# Designing a minibinder for a Roseococcus periplasmic heavy metal sensor

The target is a periplasmic heavy metal sensor from Roseococcus, possibly one domain of it.

Target sequence: MKIVTTTRVAALCVGLGLPLAAAAQEQRAASVQAPAGAANQARRTQHLTQEQMMQQVEAHLGSLRSQLGITPAQEPQWQEFAKVQRDNAVAMRQRFTQRGTQLAQMSAADNMLDYAQITELLAQERMRLATAFRGLYDVMSAEQKQRADVIFRTPQQQQRQRGAARPG

Starting binder: DEEEEIIEELKEELEEIENSDDDDEKKSKKAEKLKIKITLKIYSFYLNGKSLEDMLRLNDLAVKAQKIEKKAN

The predicted pose of the binder on its target:
Amino acid sequence: MKIVTTTRVAALCVGLGLPLAAAAQEQRAASVQAPAGAANQARRTQHLTQEQMMQQVEAHLGSLRSQLGITPAQEPQWQEFAKVQRDNAVAMRQRFTQRGTQLAQMSAADNMLDYAQITELLAQERMRLATAFRGLYDVMSAEQKQRADVIFRTPQQQQRQRGAARPG
Amino acid sequence: DEEEEIIEELKEELEEIENSDDDDEKKSKKAEKLKIKITLKIYSFYLNGKSLEDMLRLNDLAVKAQKIEKKAN
């Protein structure tokens, strides 16, 4: 197995089922196309993608909420975490859209700067999300913390626990 | 590893559209569908904390699909 620089969180190992894309994608592909301008079609496609992104965000949050067993007493901390994730997702979508419009005209220097700027934005988003999550984690029960520790394990941590834990 | 396989599969799907014998309108419809698929995968990677490098690879691929989509319109 090659060593990759990609970092994964354990959330992929939790089978929550995020079925939004398949159904919406199938319906969208069968739709009637107006012969009007490309501008109308591009606008309609952009709105669909934005709605599908938000559906993914809400499904991810609902799945995580369920896995963590968030209680009514923990709702304020949960809502703060969820708001940060939503705001982060919207900002990152806007930034990726901006990159897409500029990509054909970017020099190597432009692209190096653009990558650095997105790296900085992602780091800021991760910091805000981690801060909100700490607030939630600190009010969790020991059982909830154990579940969270499994959900958010890195690939490196997964390798250690696989070696120590024996699956039945 | 799994992300690499996903990205390579999407890249192959795009190349198949580009290199097909389909007319421009049919290529445009396939490219629109693929663009949506890639875009949703970007946000799946994002929500699951995958690398920025992989998300940008997917974003650049979606832009390429969008160019094929717009060429026919």
């Amino acid at each position: 197995m090659k060593i990759v620089t990609t970092t994964r969180v354990a959330a992929l190992c939790v089978g929550l089922g995020l079925p939004l894309a398949a159904a919406a994608q199938e319906q969208r592909a069968a739709s009637v196309q107006a012969p009007a301008g490309a501008a109308n079609q591009a606008r309609r496609t952009q709105h669909l993608t934005q709605e599908q992104m938000m559906q993914q965000v809400e499904a991810h949050l609902g799945s995580l909420r369920s896995q963590l067993g968030i209680t009514p007493a923990q709702e304020p901390q949960w809502q703060e975490f969820a708001k940060v994730q939503r705001d982060n997702a919207v900002a990152m979508r806007q930034r990726f859209t901006q990159r897409g419009t500029q990509l054909a005209q970017m020099s190597a220097a432009d692209n190096m700067l653009d990558y650095a700027q997105i790296t900085e934005l992602l780091a800021q988003e991760r910091m805000r999300l981690a801060t909100a999550f700490r607030g939630l984690y600190d009010v969790m029960s020991a059982e909830q913390k154990q579940r969270a520790d499994v959900i958010f394990r890195t690939p490196q941590q997964q390798q250690r626990q696989r070696g120590a834990a024996r699956p039945g | 590893d799994e992300e690499e396989e996903i990205i390579e599969e999407l890249k192959e799907e795009l190349e198949e559209i580009e290199n097909s014998d389909d007319d421009d309108e049919k290529k445009s419809k396939k490219a629109e569908k693929l663009k949506i698929k890639i875009t949703l995968k970007i946000y799946s990677f994002y929500l699951n904390g995958k690398s920025l490098e992989d998300m940008l690879r997917l974003n650049d691929l979606a832009v390429k699909a969008q160019k094929i989509e717009k060429k026919a319109n």

All structures and binding outcomes here are computed predictions, not measurements.

## Helix 3 and the target's hydrophobic patch

Trial 1 makes E3->D + L56->A in the binder. E3 has no steady contact, while L56 rests against target F96, R99 and Y115. Were the binder to take on both substitutions, the predicted result would be a loss of binding. Neither new residue holds a contact, so the missing leucine packing is the likelier cause.

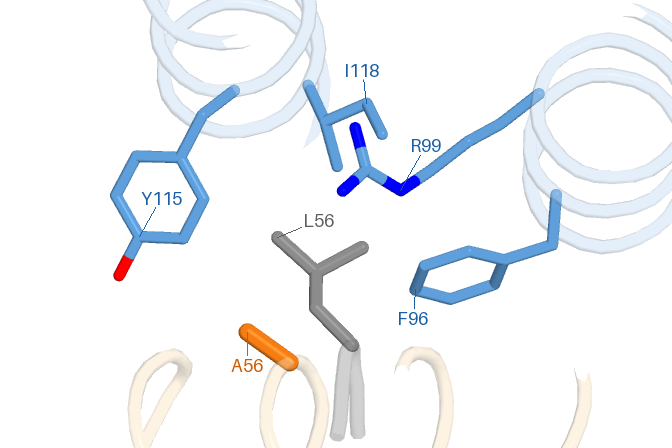
Binder L56->A near target F96, R99, Y115 and I118, with the old side chain gray, the new one orange and target residues blue. Here and below, any dashes link polar atoms that lie close in one sampled model; the text follows the consensus of the predictions, so the two can differ.

Trial 2 makes L52->A, replacing a leucine that touches target F96, Y115, I118, T119 and L122. The predicted outcome, relative to the starting binder, is a gain, and this becomes the parent sequence. A52 touches only target T119, but the pose shifts: binder L56 reaches target I118, and binder Y43 hydrogen-bonds to target R93. A smaller side chain may let its neighbors settle better.

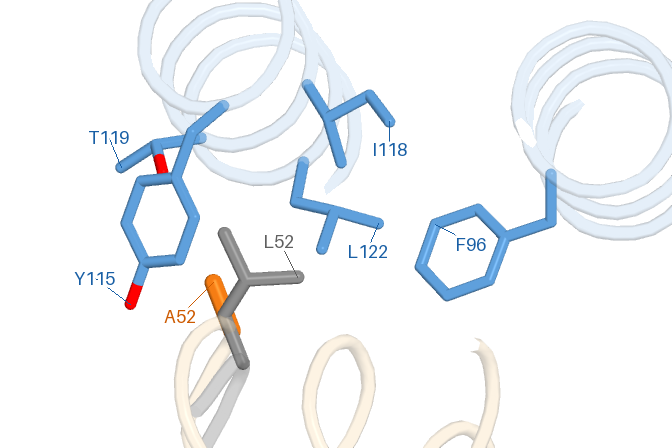
Binder L52->A beside target F96, Y115, I118, T119 and L122.

## Helix 2, the loop and their neighbors

Trial 3 makes Y43->F + K50->P. Y43 lies against target T49, M53, M92 and R93, hydrogen-bonding to the last, and the K50 backbone bonds to target R126. The computed verdict is greatly reduced binding. No reliable pose emerges; either the lost hydroxyl or proline's constraint on the loop could be responsible.

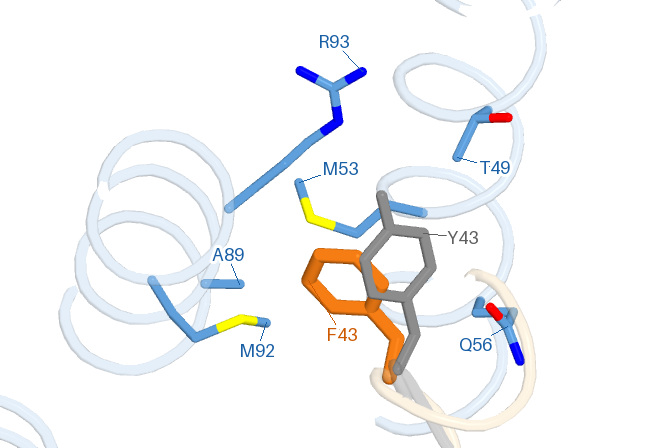
Binder Y43->F, overlaid on the parent's pose, among target T49, M53, Q56, A89, M92 and R93.

Trial 4 makes L40->V + M55->K. L40 touches target Q52, and M55 meets target M92, F96 and L122. With both substitutions, predicted binding would be about unchanged, so the parent sequence stays. V40 adds contact with target Q56, while K55 keeps only target F96 and brings positive charge near target R126. These effects may offset each other.

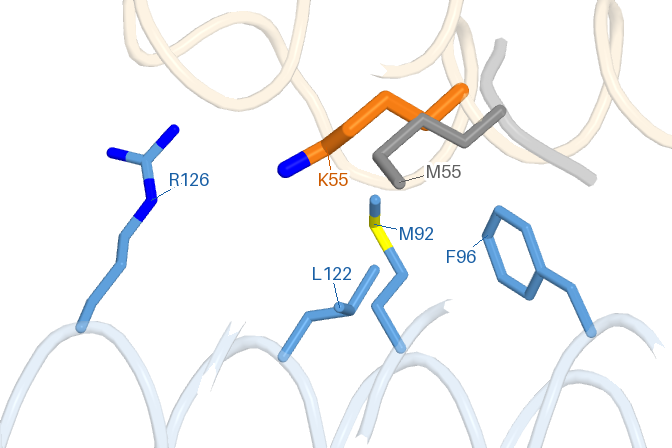
Binder M55->K near target M92, F96, L122 and R126.

Trial 5 makes E32->K + K50->Q. E32 hydrogen-bonds to target Q41 and T45, and K50 to target R126 through its backbone. Against the parent sequence, the expected outcome is a large loss. K32 gives up the Q41 bond and sits near the like-charged target R44, while Q50 keeps the backbone bond. Repulsion is plausible, but the substitutions cannot be separated.

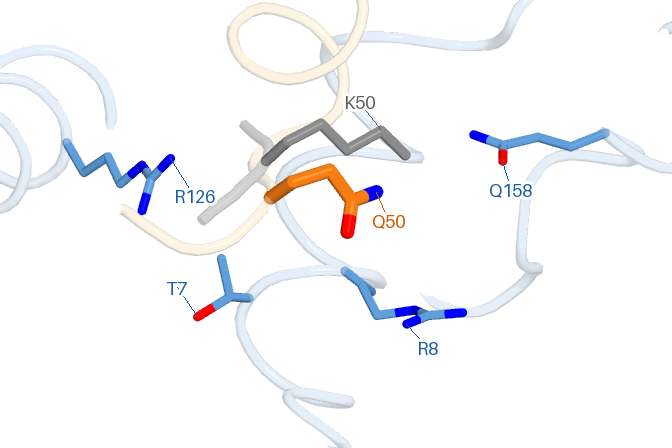
Binder K50->Q with target T7, R8, R126 and Q158.

Trial 6 makes I36->L, where isoleucine rests on target T45. The predicted verdict is reduced binding. Leucine meets target T49 and Q52 instead, and in the shifted pose binder L56 loses target F96. Isoleucine's branching may seat this helix better.

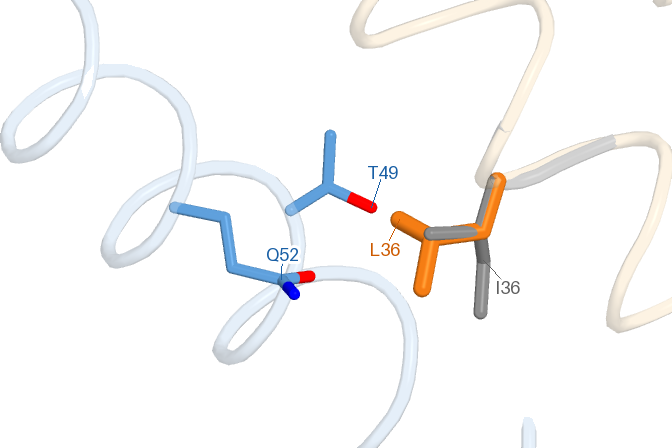
Binder I36->L near target T49 and Q52, with the old binder overlaid on the new pose.

Trial 7 makes Y43->R + V63->W. Y43 sits among target T49, M53, M92 and R93, while V63 covers target G100 and L103. Adopting both would weaken modelled binding. W63 adds target A104, but R43 loses target M92 and trades the hydrogen bond to target R93 for a like-charge encounter, a possible cause of the decline.

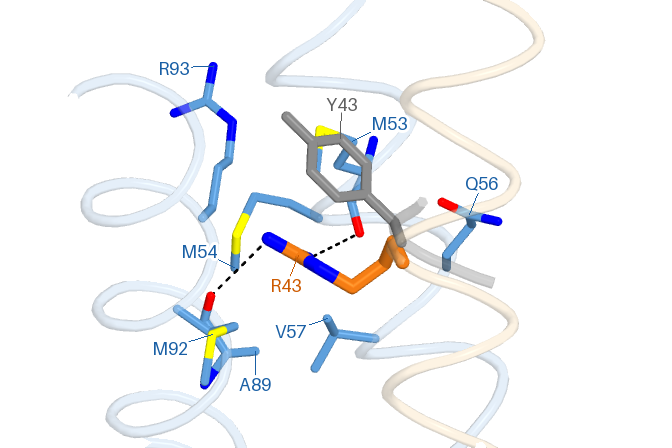
Binder Y43->R among target M53, M54, Q56, V57, A89, M92 and R93.

Trial 8 makes A52->G + N59->S. A52 touches target T119, and N59 lies on target F96 and bonds to its backbone. The predicted outcome is a wash, leaving the parent sequence in place. G52 only grazes target L122 and R126, and S59 keeps the packing without the bond. Neither lost contact seems essential.

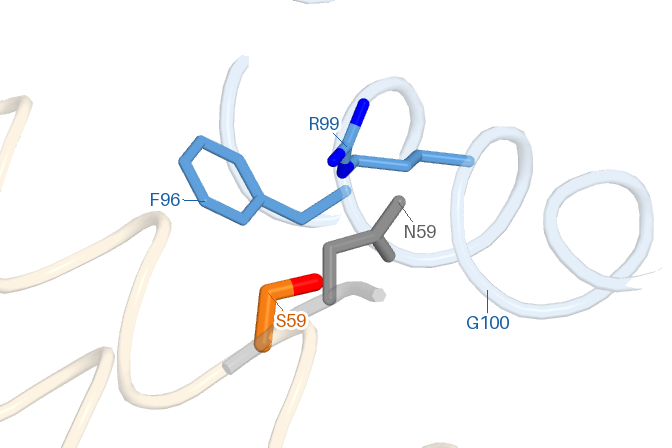
Binder N59->S beside target F96, R99 and G100.

Trial 9 makes G49->V at a loop glycine that just brushes target R126. The computed verdict is sharply reduced binding. Valine leans on R126, but the pose moves and binder Y43 loses target T49 and M92. The turn may need a backbone shape that glycine adopts easily and valine resists.

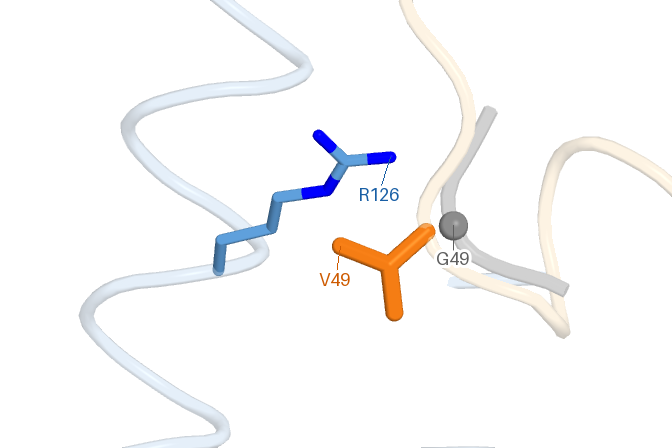
Binder G49->V next to target R126.

## Helix 2 along the target's glutamines and threonines

Trial 10 makes L40->N + Y46->F. L40 touches target Q52. Y46 fits against target N88, A89, M92 and L122, hydrogen-bonding to target E125 and the N88 and A89 backbones. Were the binder to take on the pair, predicted binding would improve, and this becomes the parent sequence. F46 keeps the packing without those bonds, while N40 hydrogen-bonds to target Q52 and Q56. An amide plausibly suits these glutamines better than leucine does.

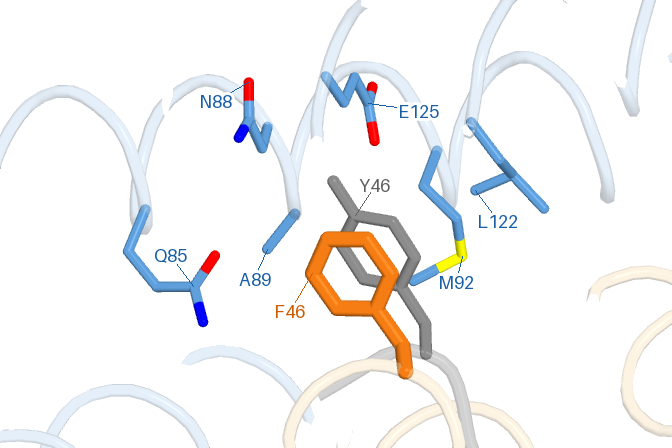
Binder Y46->F among target Q85, N88, A89, M92, L122 and E125.

Trial 11 makes K35->Y + T39->L. K35 scarcely reaches target T45, and T39 touches target T49. The expected outcome against the parent sequence is a gain, and both are carried forward. Y35 now rests on T45, and L39 remains on T49. Larger nonpolar surfaces may cover the threonines better, though neither substitution can be credited alone.

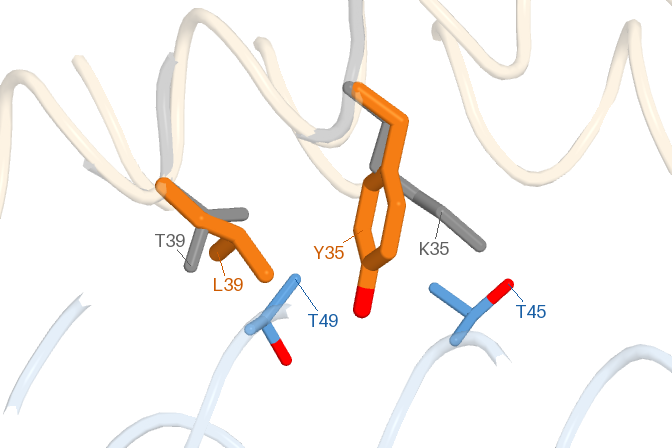
Binder K35->Y + T39->L against target T45 and T49.

## Polar and aromatic contacts across the interface

Trial 12 makes E32->D + D60->G. E32 bonds to target Q41 and T45, while D60 forms a salt bridge with target R99 and touches target L103. The predicted verdict is essentially unchanged binding, and the parent sequence stays. D32 hardly reaches its partners and G60 has no steady contact, suggesting that these outlying interactions contribute little.

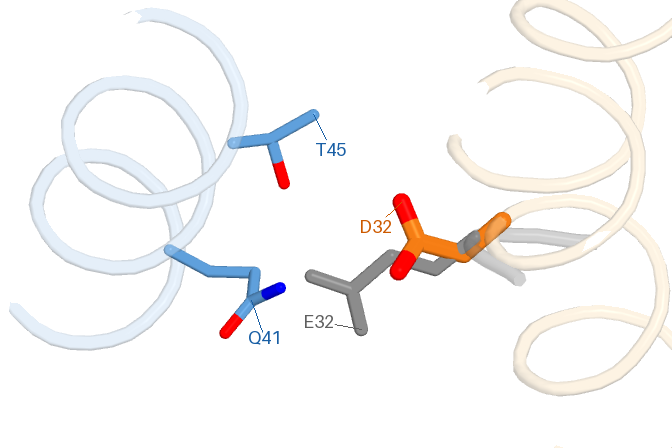
Binder E32->D near target Q41 and T45.

Trial 13 makes F46->Y, restoring the hydroxyl to the ring that meets target N88, A89, M92 and L122. Modelled binding would stay about level, so F46 remains. Tyrosine regains bonds to target E125 and the N88 backbone, while binder L47 loses some contact. Either ring appears to serve, which points to N40 as the likelier source of trial 10's gain.

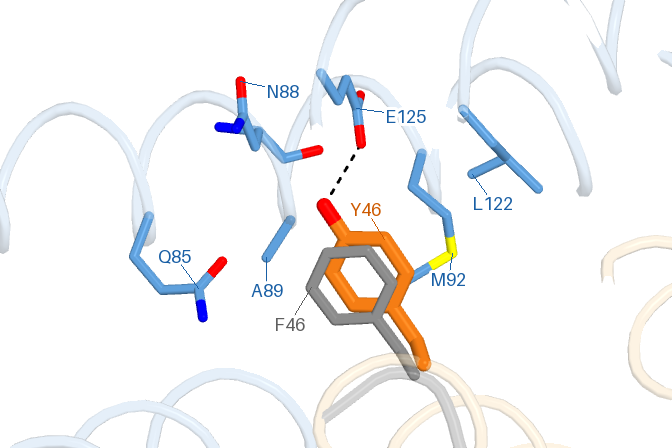
Binder F46->Y among target Q85, N88, A89, M92, L122 and E125.

Trial 14 makes L47->N + K50->Y. L47 nestles among target Q56, V57, H60 and Q85, and the K50 backbone bonds to target R126. Compared with the parent sequence, the predicted outcome is a heavy loss. N47 touches H60 and bonds to Q85 but leaves Q56 and V57, while Y50 keeps the backbone bond. Lost leucine packing may matter, as may removing the lysine.

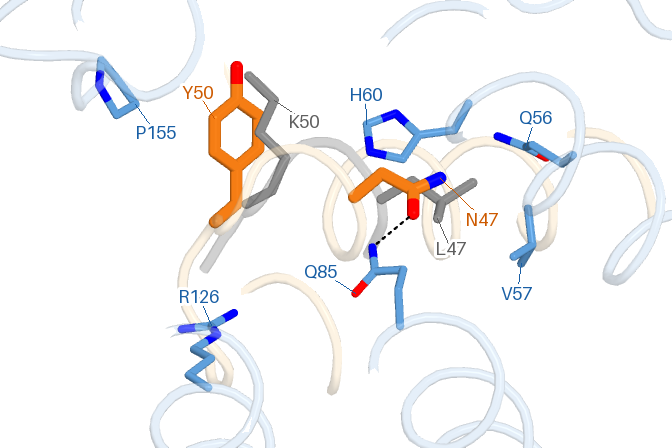
Binder L47->N + K50->Y with target Q56, V57, H60, Q85, R126 and P155.

Trial 15 makes N40->H + Y43->E. N40 bonds to target Q52 and Q56, and Y43 contacts target M53, M92 and R93. The computed verdict is reduced binding. H40 loses the Q52 bond, and E43 forms a salt bridge with R93 but leaves M92. Charge pairing may not make up for the aromatic ring.

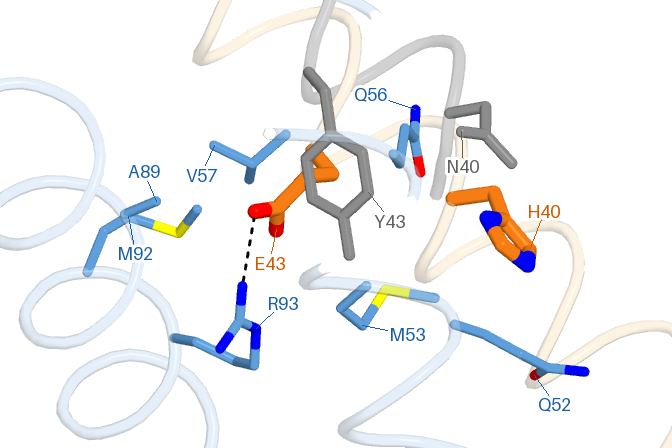
Binder N40->H + Y43->E among target Q52, M53, Q56, V57, A89, M92 and R93.

## What the target wants

The best design comes from trial 11 and carries K35->Y + T39->L + L40->N + Y46->F + L52->A. It is predicted to bind far better than the starting binder, with a confidently modelled interface.

Final sequence: DEEEEIIEELKEELEEIENSDDDDEKKSKKAEKLYIKILNKIYSFFLNGKSAEDMLRLNDLAVKAQKIEKKAN

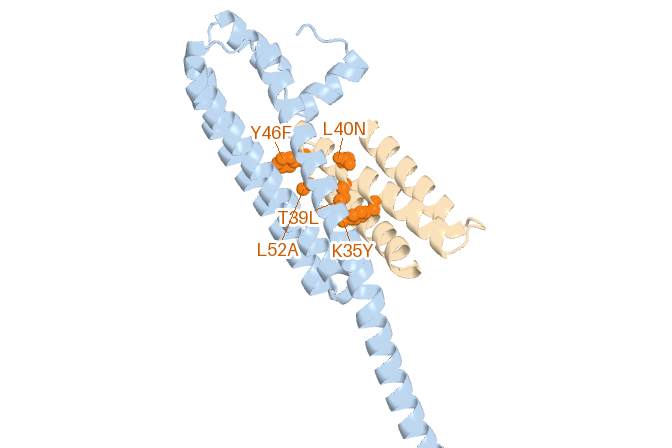
The final complex, with the target pale blue, the binder pale orange and side chains that differ from the start as orange spheres.

On binder helix 2, the predictions favor Y35, I36 and L39 over target T45 and T49, and an amide at position 40 facing target Q52 and Q56. They also favor tyrosine at 43 beside target M92 and R93, either aromatic ring tested at 46, and leucine at 47 against target V57. On helix 3, they favor a small residue at 52 and leucine at 56 against target F96 and Y115. The D60 salt bridge looks dispensable.

The predictions argue against leucine at binder position 36 and valine in place of the loop's G49, and probably against positive charge at 32 or 43, near target arginines. Every replacement of binder Y43 or K50 accompanies a predicted loss, although always alongside another substitution, so both are safest kept.